Nanobody designs against a coiled coil domain-containing protein

The target was a coiled coil domain-containing protein from Gammaproteobacteria, possibly just one domain of it: MSKSRDQMVAAIKAQLDETNEMLDDLEKKASKASSDAQAKYEEQIAKLQKQSEEVQTKLTEMAKAGEESWRELLAEAEKMRDAFIHSINYFRSQL

The starting binder was a nanobody, numbered here sequentially along its chain: QVQLQESGGGLVQAGGSLRLSCAASGSISTINSMGWYRQAPGKQRELVAAITRGGRTNYANSVKGRFTISRDNAANTVYLQMNSLKPEDTAVYYCNVNAFDIYIGPQNYWGQGTQVTVSS

Folding the sequences together gives this model.
Amino acid sequence: MSKSRDQMVAAIKAQLDETNEMLDDLEKKASKASSDAQAKYEEQIAKLQKQSEEVQTKLTEMAKAGEESWRELLAEAEKMRDAFIHSINYFRSQL
Amino acid sequence: QVQLQESGGGLVQAGGSLRLSCAASGSISTINSMGWYRQAPGKQRELVAAITRGGRTNYANSVKGRFTISRDNAANTVYLQMNSLKPEDTAVYYCNVNAFDIYIGPQNYWGQGTQVTVSS
Repeated sequence: MSKSRDQMVAAIKAQLDETNEMLDDLEKKASKASSDAQAKYEEQIAKLQKQSEEVQTKLTEMAKAGEESWRELLAEAEKMRDAFIHSINYFRSQL
Repeated sequence: QVQLQESGGGLVQAGGSLRLSCAASGSISTINSMGWYRQAPGKQRELVAAITRGGRTNYANSVKGRFTISRDNAANTVYLQMNSLKPEDTAVYYCNVNAFDIYIGPQNYWGQGTQVTVSS
């Protein structure tokens, strides 16, 4: 398989791991919120975790892709990673 | 594929303690979460405790203050320390792991279950 594809998969995976650490920290902060706010925060955290899993799924698609298609999947994975990071930063601003 | 090895169950008198362990092995890039569920005869499987990659814990109300979940990220192992056990805790306990492998994707895996029996 392409060395370049494997390098890009690893790079995005590393960035996803860093973003998931940010999500883990937000989960801890949200757990200290008032009981009135916690249901809303738990719902938002669940949506963020689903976004993270969607990036993981896209990474799998990219890792399994042939030479002609993995670069298009890379562009999609980068967009999904960026959307996930944006969602994380938006949630952080509301805590 | 991911394999889960559970251990630590058994028979104990009420008020006693047990420590469950579950080690995950196989094709794993990261573990998203780990947890323990239990199922008593004639009842639905229920969450006992879960722990996220970052260490945030969640417990069923019936076990809060008595059970402690922890994980060893280097060993891909989750533990459940069960103190002050009651006959109502009698069940088969199942390890649950959400693990990501680059070629398989994110998946939930379940252990075979370990019996915990608490005598009065």

All structures and binding outcomes below are computed predictions, not measurements.

Candidate 1. In this binder, Thr52→Ile + Phe100→Tyr was predicted to reduce binding sharply. Thr52 in CDR2 had grazed target Glu27, and Phe100 in CDR3 had rested against target Gln56. One swap removed a hydroxyl and the other added one, but the variant could not be placed reliably, so the cause stayed open. The starting design remained the incumbent.

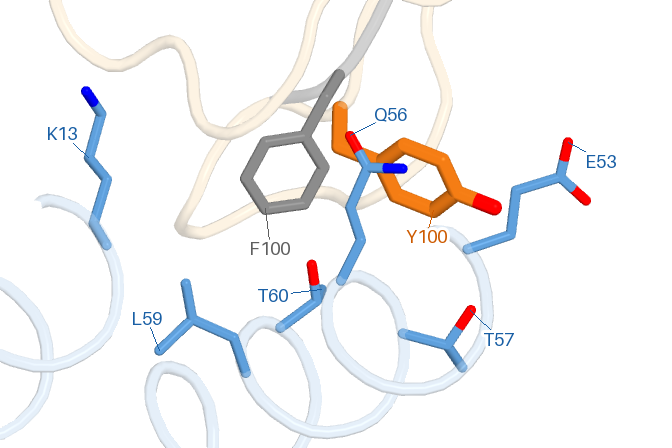
Phe100→Tyr near target Lys13, Gln56, Leu59 and Thr60, with the old side chain gray, the new one orange and target residues blue. Throughout, dashed lines are the polar contacts of just the one model drawn; the text counts only contacts that most of the models share.

Candidate 2. Upon Arg53→Ser + Pro106→Ile, the complex was predicted to form more readily. In CDR2, Arg53 had lain against target Asn20 and Asp24 and formed a salt bridge with the latter; serine hydrogen-bonded to Asp24 instead. In CDR3, Pro106 had touched target Gln56, while isoleucine also reached target Glu53. That wider coverage may have outweighed losing both the salt bridge and binder Gly105's backbone hydrogen bond to target Thr60. This became the incumbent.

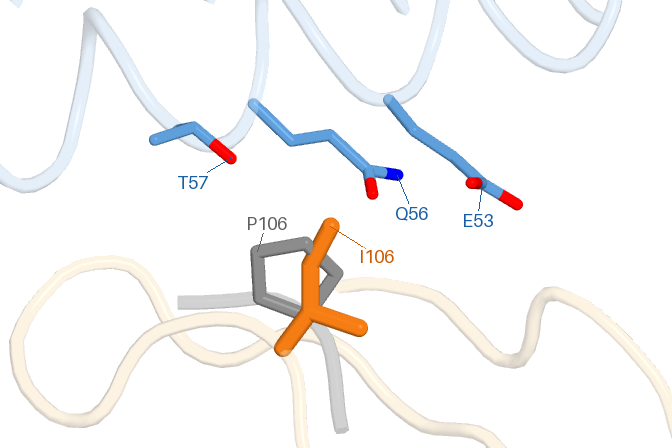
Pro106→Ile beside target Glu53, Gln56 and Thr57.

Candidate 3. The Gly54→Arg + Tyr103→Asp variant was predicted to engage the target far less strongly than the incumbent did. Gly54 in CDR2 had hydrogen-bonded through its backbone to target Asp24, and Tyr103 in CDR3 had covered target Ala63. No dependable complex emerged. Crowding at the glycine site or a charge beside alanine's methyl group could have been responsible. Both swaps were dropped.

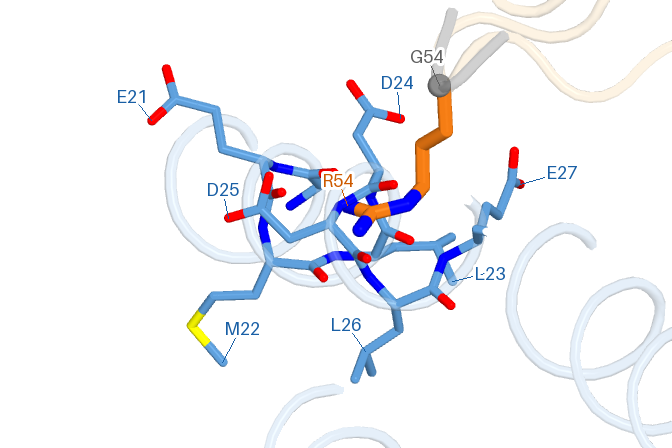
Gly54→Arg laid onto the earlier design's pose, near target Leu23, Asp24 and Glu27.

Candidate 4. With Ser29→Leu + Arg56→Ser, the binder was expected to bind much less readily. Ser29 in CDR1 had only brushed target Lys13, and Arg56 in CDR2 had sat loosely by target Glu27, Glu42 and Ile45. The variant's position was uncertain, and such slight contacts did not explain the loss. The incumbent stayed.

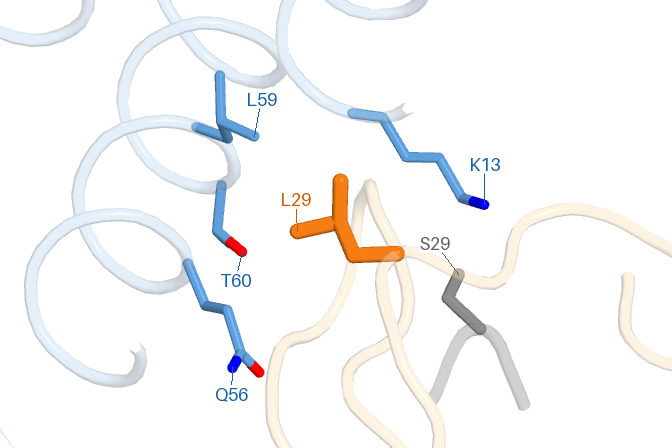
Ser29→Leu near target Lys13, Gln56, Leu59 and Thr60.

Candidate 5. The predicted effect of Ile102→Ala + Ile106→Leu on affinity was strongly detrimental. In CDR3, Ile102 had lain against target Val9 and Lys13, with a backbone hydrogen bond to target Thr60, while Ile106 had covered target Glu53 and Gln56. No reliable binding arrangement was found. Alanine removed hydrophobic bulk and leucine moved a branch point, so either might have spoiled the fit. Neither was kept.

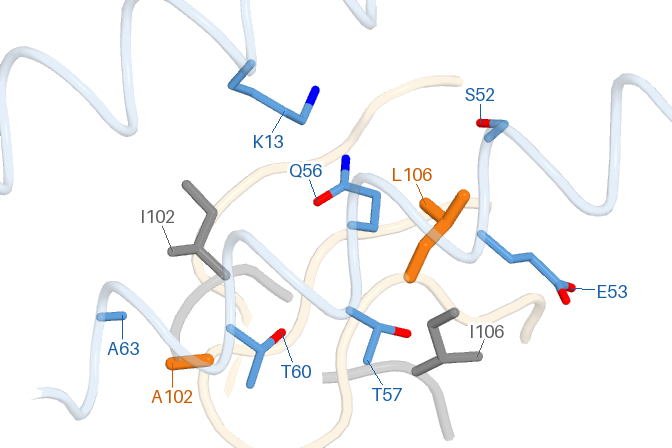
Ile102→Ala + Ile106→Leu near target Lys13, Glu53, Gln56 and Thr60.

Candidate 6. In this binder, Arg56→Phe + Phe100→Trp was predicted to boost binding. Where arginine had made glancing contact, Phe56 settled among target Glu27, Ala30, Ser31, Gln38, Tyr41, Glu42 and Ile45, suggesting that this patch suited a ring despite its acidic residues. Trp100 kept phenylalanine's contacts with target Lys13 and Gln56 and added Leu59, as expected of a larger ring. It also hydrogen-bonded to target Thr60 and the Gln56 backbone. Binder Thr52 gained contact with target Glu27, and Gly54 a backbone hydrogen bond to it. The credit could not be divided, and both swaps entered the incumbent.

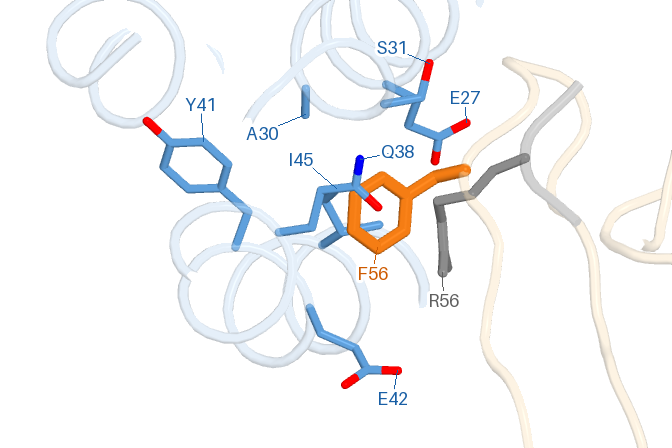
Arg56→Phe among target Glu27, Ala30, Ser31, Gln38, Tyr41, Glu42 and Ile45.

Candidate 7. Upon Ser29→Gly + Ser53→Arg, the modelled complex formed more readily. Position 29 had no lasting target contact before or after. The restored Arg53 lay against target Asp24 and replaced serine's hydrogen bond with a salt bridge, although binder Gly54 lost its backbone bond to Asp24. Charge pairing was a plausible source of the gain, implying that candidate 2 had improved despite its serine, but glycine might also have helped by changing loop flexibility. This became the incumbent.

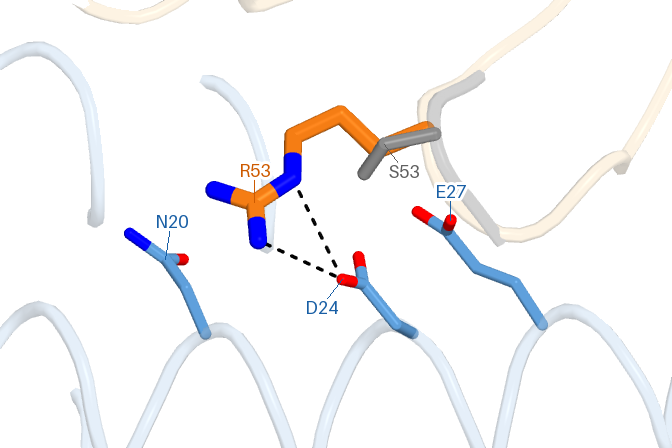
Ser53→Arg beside target Asn20, Asp24 and Glu27.

Candidate 8. The Gln107→Glu + Asn108→Asp variant was predicted to engage the target about as strongly as the incumbent did. Neither CDR3 position held a steady contact in either form, so the new charges probably had little to act on. The swaps were not adopted.

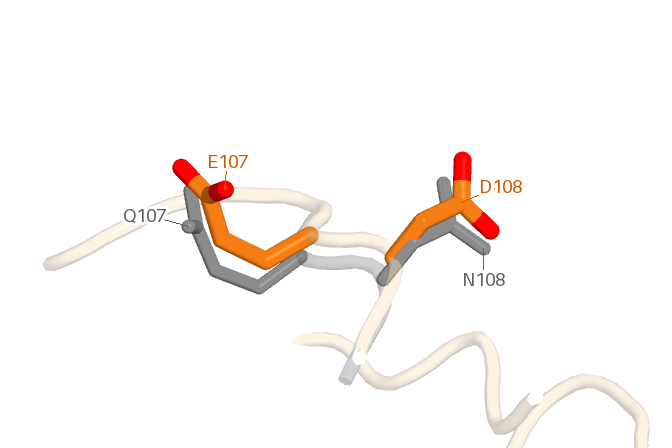
Gln107→Glu + Asn108→Asp, with no target residue close enough to draw.

Candidate 9. With Trp100→Asn + Tyr103→Ser, the binder was expected to bind far less readily. Trp100 had spanned target Lys13, Gln56 and Leu59 and supplied hydrogen bonds, while Tyr103 had covered target Ala63. The variant could not be docked with confidence. Small polar side chains presumably could not replace the surface of the two rings. The incumbent stayed.

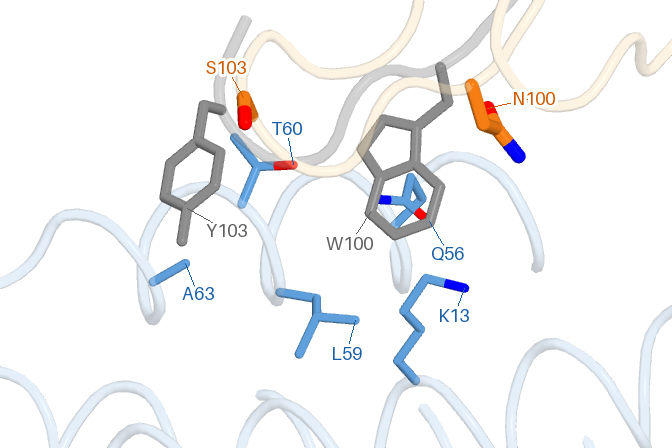
Trp100→Asn + Tyr103→Ser near target Lys13, Gln56, Leu59, Thr60 and Ala63.

Candidate 10. The computed effect of Gly54→Glu + Trp100→Tyr on affinity was severely detrimental. No trustworthy placement resulted. Glutamate put a negative charge where Gly54's backbone had bonded to target Glu27, inviting repulsion. Tyrosine may also have been unable to reproduce tryptophan's fit and hydrogen bonds around target Gln56 and Thr60. Both swaps were discarded.

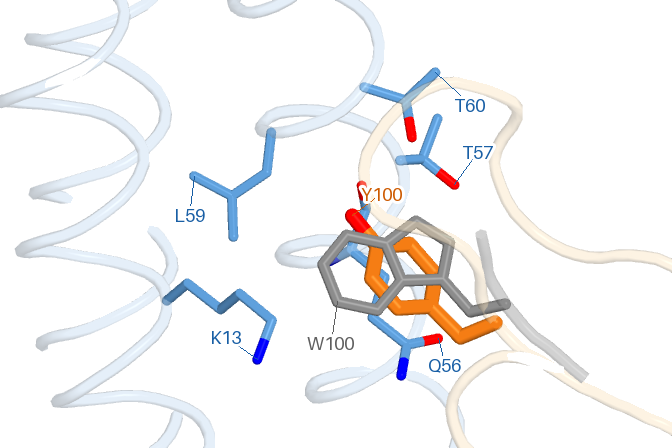
Trp100→Tyr laid onto the earlier design's pose, near target Lys13, Gln56, Leu59 and Thr60.

Candidate 11. In this binder, Gly54→Asn + Phe56→Val was predicted to reduce binding greatly. Asn54 touched target Leu23 and hydrogen-bonded to target Asp24, in place of glycine's backbone bond to Glu27. Val56 retained only target Ile45 from phenylalanine's broad patch. Binder Thr52 also lost its contact and hydrogen bond with Glu27, and Arg53 no longer lay closely against Asp24, suggesting that CDR2 had loosened as a whole. The incumbent stayed.

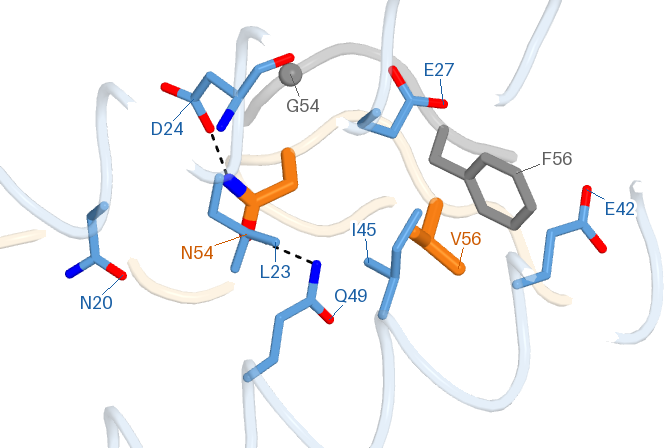
Gly54→Asn + Phe56→Val near target Leu23, Asp24, Glu27 and Ile45.

Candidate 12. Upon Thr52→Ser + Gly54→Gln, the complex was predicted to form much less readily. Ser52 lost threonine's hold on target Glu27. Gln54 traded the backbone bond for contacts with target Leu23 and Glu27 and a hydrogen bond to target Gln49, and binder Trp100 reached target Leu16. However, binder Arg53 lost close contact with target Asp24, and Phe56 with target Ala30 and Ser31. As in candidate 11, a side chain at 54 may have displaced its neighbours. Neither swap was kept.

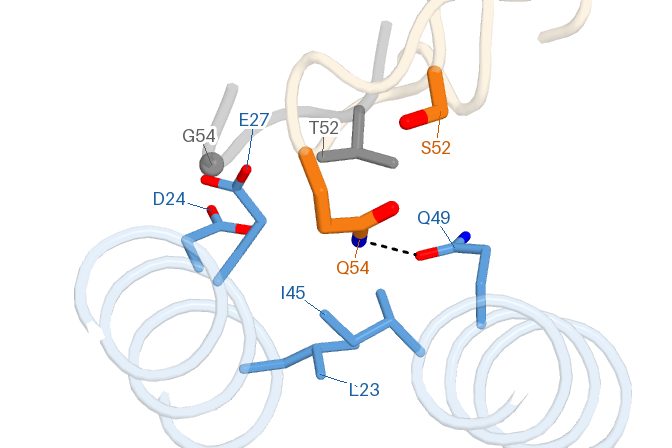
Thr52→Ser + Gly54→Gln near target Leu23, Asp24, Glu27 and Gln49.

Candidate 13. The Gly105→Pro + Ile106→Ala variant was predicted to engage the target less strongly than the incumbent did. Pro105 pressed against target Thr60, which glycine had only skimmed, but Ala106 lost target Glu53 and scarcely reached Gln56. Binder Asn58 gained a hydrogen bond to target Glu42, and Ile102 a contact with target Leu59. These gains apparently did not offset the smaller side chain or proline's restriction of the loop. The incumbent stayed.

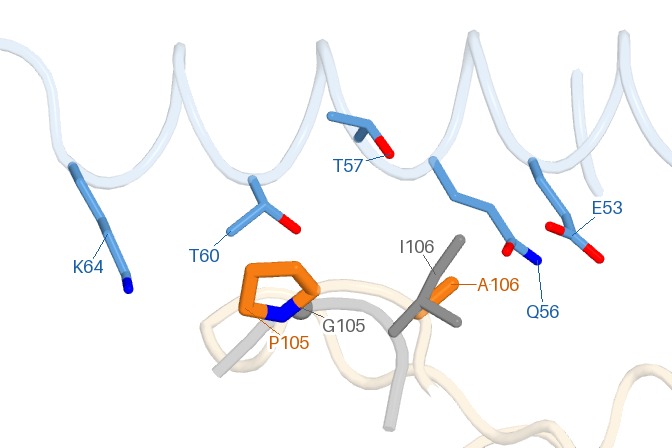
Gly105→Pro + Ile106→Ala near target Glu53, Gln56 and Thr60.

Candidate 14. With Asp101→Phe + Tyr103→Arg, the binder was expected to bind about as before. CDR3 position 101 only grazed target Thr60 either way. Arg103 kept the contact with target Ala63, hydrogen-bonded to its backbone and formed a salt bridge with target Asp6. It also approached the like charge of target Arg5, and binder Ile106 lost contact with target Gln56, so gains and costs may have cancelled. The swaps were not adopted.

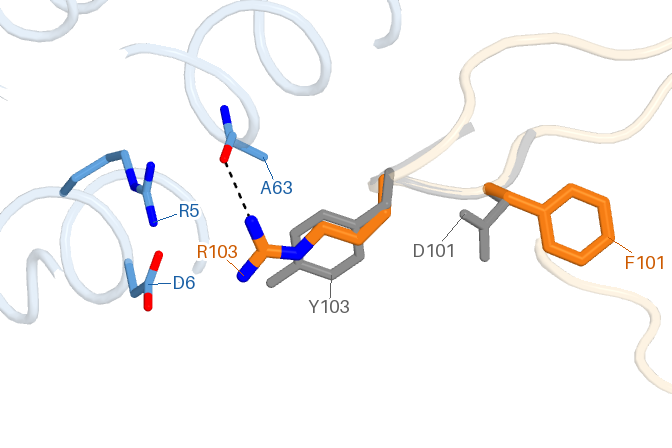
Asp101→Phe + Tyr103→Arg, with target Arg5, Asp6 and Ala63.

Candidate 15. No appreciable effect on affinity was expected from Asn98→Asp + Asp101→Asn. In CDR3, Asn98 had brushed target Glu53, and aspartate placed a like charge near it. Position 101 remained marginal to target Thr60. Binder Ile102 gained target Leu59 while Ile106 lost target Gln56. Any repulsion seemed small or compensated, and the incumbent stayed.

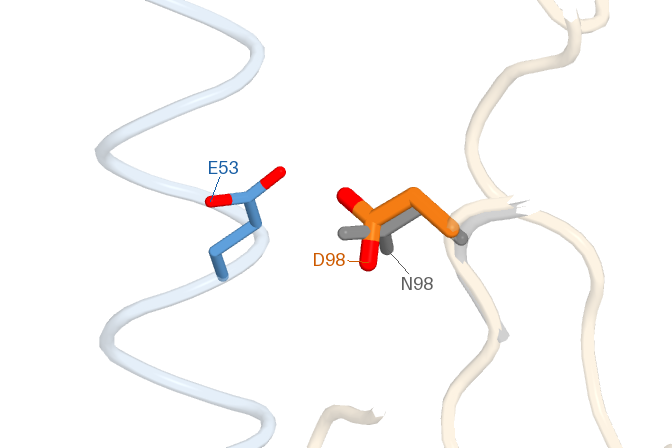
Asn98→Asp beside target Glu53.

Candidate 16. In this binder, Phe56→Met + Ile106→Trp was predicted to reduce binding substantially. Met56 kept target Glu27, Glu42 and Ile45 but gave up Ala30, Ser31, Gln38 and Tyr41. Trp106 preserved isoleucine's contacts and hydrogen-bonded to target Thr57, and binder Ile102 gained target Lys13 and Leu59. Meanwhile, binder Asn32 lost its hydrogen bond to target Gln56, Thr52 its close contact with target Glu27, and Trp100 its contact with target Lys13. Poorer filling at 56, excess bulk at 106, or both may have shifted the binder. Neither swap was kept.

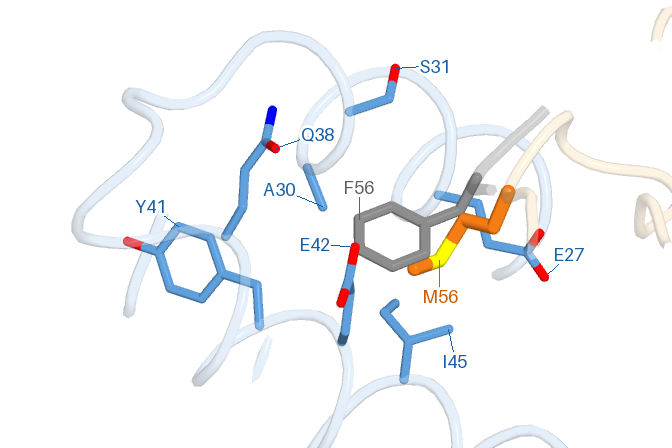
Phe56→Met among target Glu27, Ala30, Ser31, Gln38, Tyr41, Glu42 and Ile45.

The best design was candidate 7, which differed from the start by Ser29→Gly + Arg56→Phe + Phe100→Trp + Pro106→Ile. It had a confidently modelled interface and was predicted to bind far better than the start.

Its sequence was: QVQLQESGGGLVQAGGSLRLSCAASGSIGTINSMGWYRQAPGKQRELVAAITRGGFTNYANSVKGRFTISRDNAANTVYLQMNSLKPEDTAVYYCNVNAWDIYIGIQNYWGQGTQVTVSS

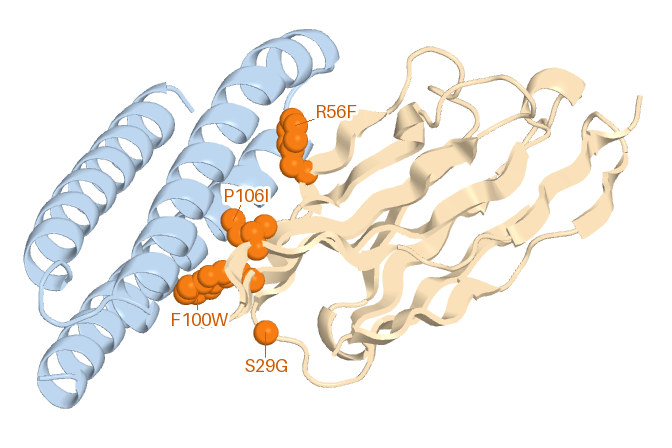
The whole final complex, with the target pale blue, the binder pale orange and side chains that differ from the start as orange spheres.

Against this helical surface, the predictions favored two aromatic anchors: binder Phe56 in the patch around target Glu27, Tyr41 and Ile45, and Trp100 across target Lys13, Gln56 and Leu59. In CDR2, they favored a positive Arg53 at target Asp24, with the hydroxyl-bearing Thr52 and compact Gly54 bonding to target Glu27. In CDR3, they favored branched hydrophobic residues, Ile102 at target Val9 and Ile106 at target Glu53 and Gln56, and a long or aromatic side chain at 103 over target Ala63. Binder Asn32 and Asn58 added polar side chains at target Gln56 and Glu42, while positions 98, 101, 107 and 108 tolerated the swaps tried.

The predictions argued against any side chain at binder position 54, Ser, Val or Met at 56, Tyr or Asn at 100, and small residues at 102 or 103. They also disfavored replacing Thr52 or Ile106. Because every swap was tested in a pair, these preferences remained inferences, best supported where the same position fared alike with different partners.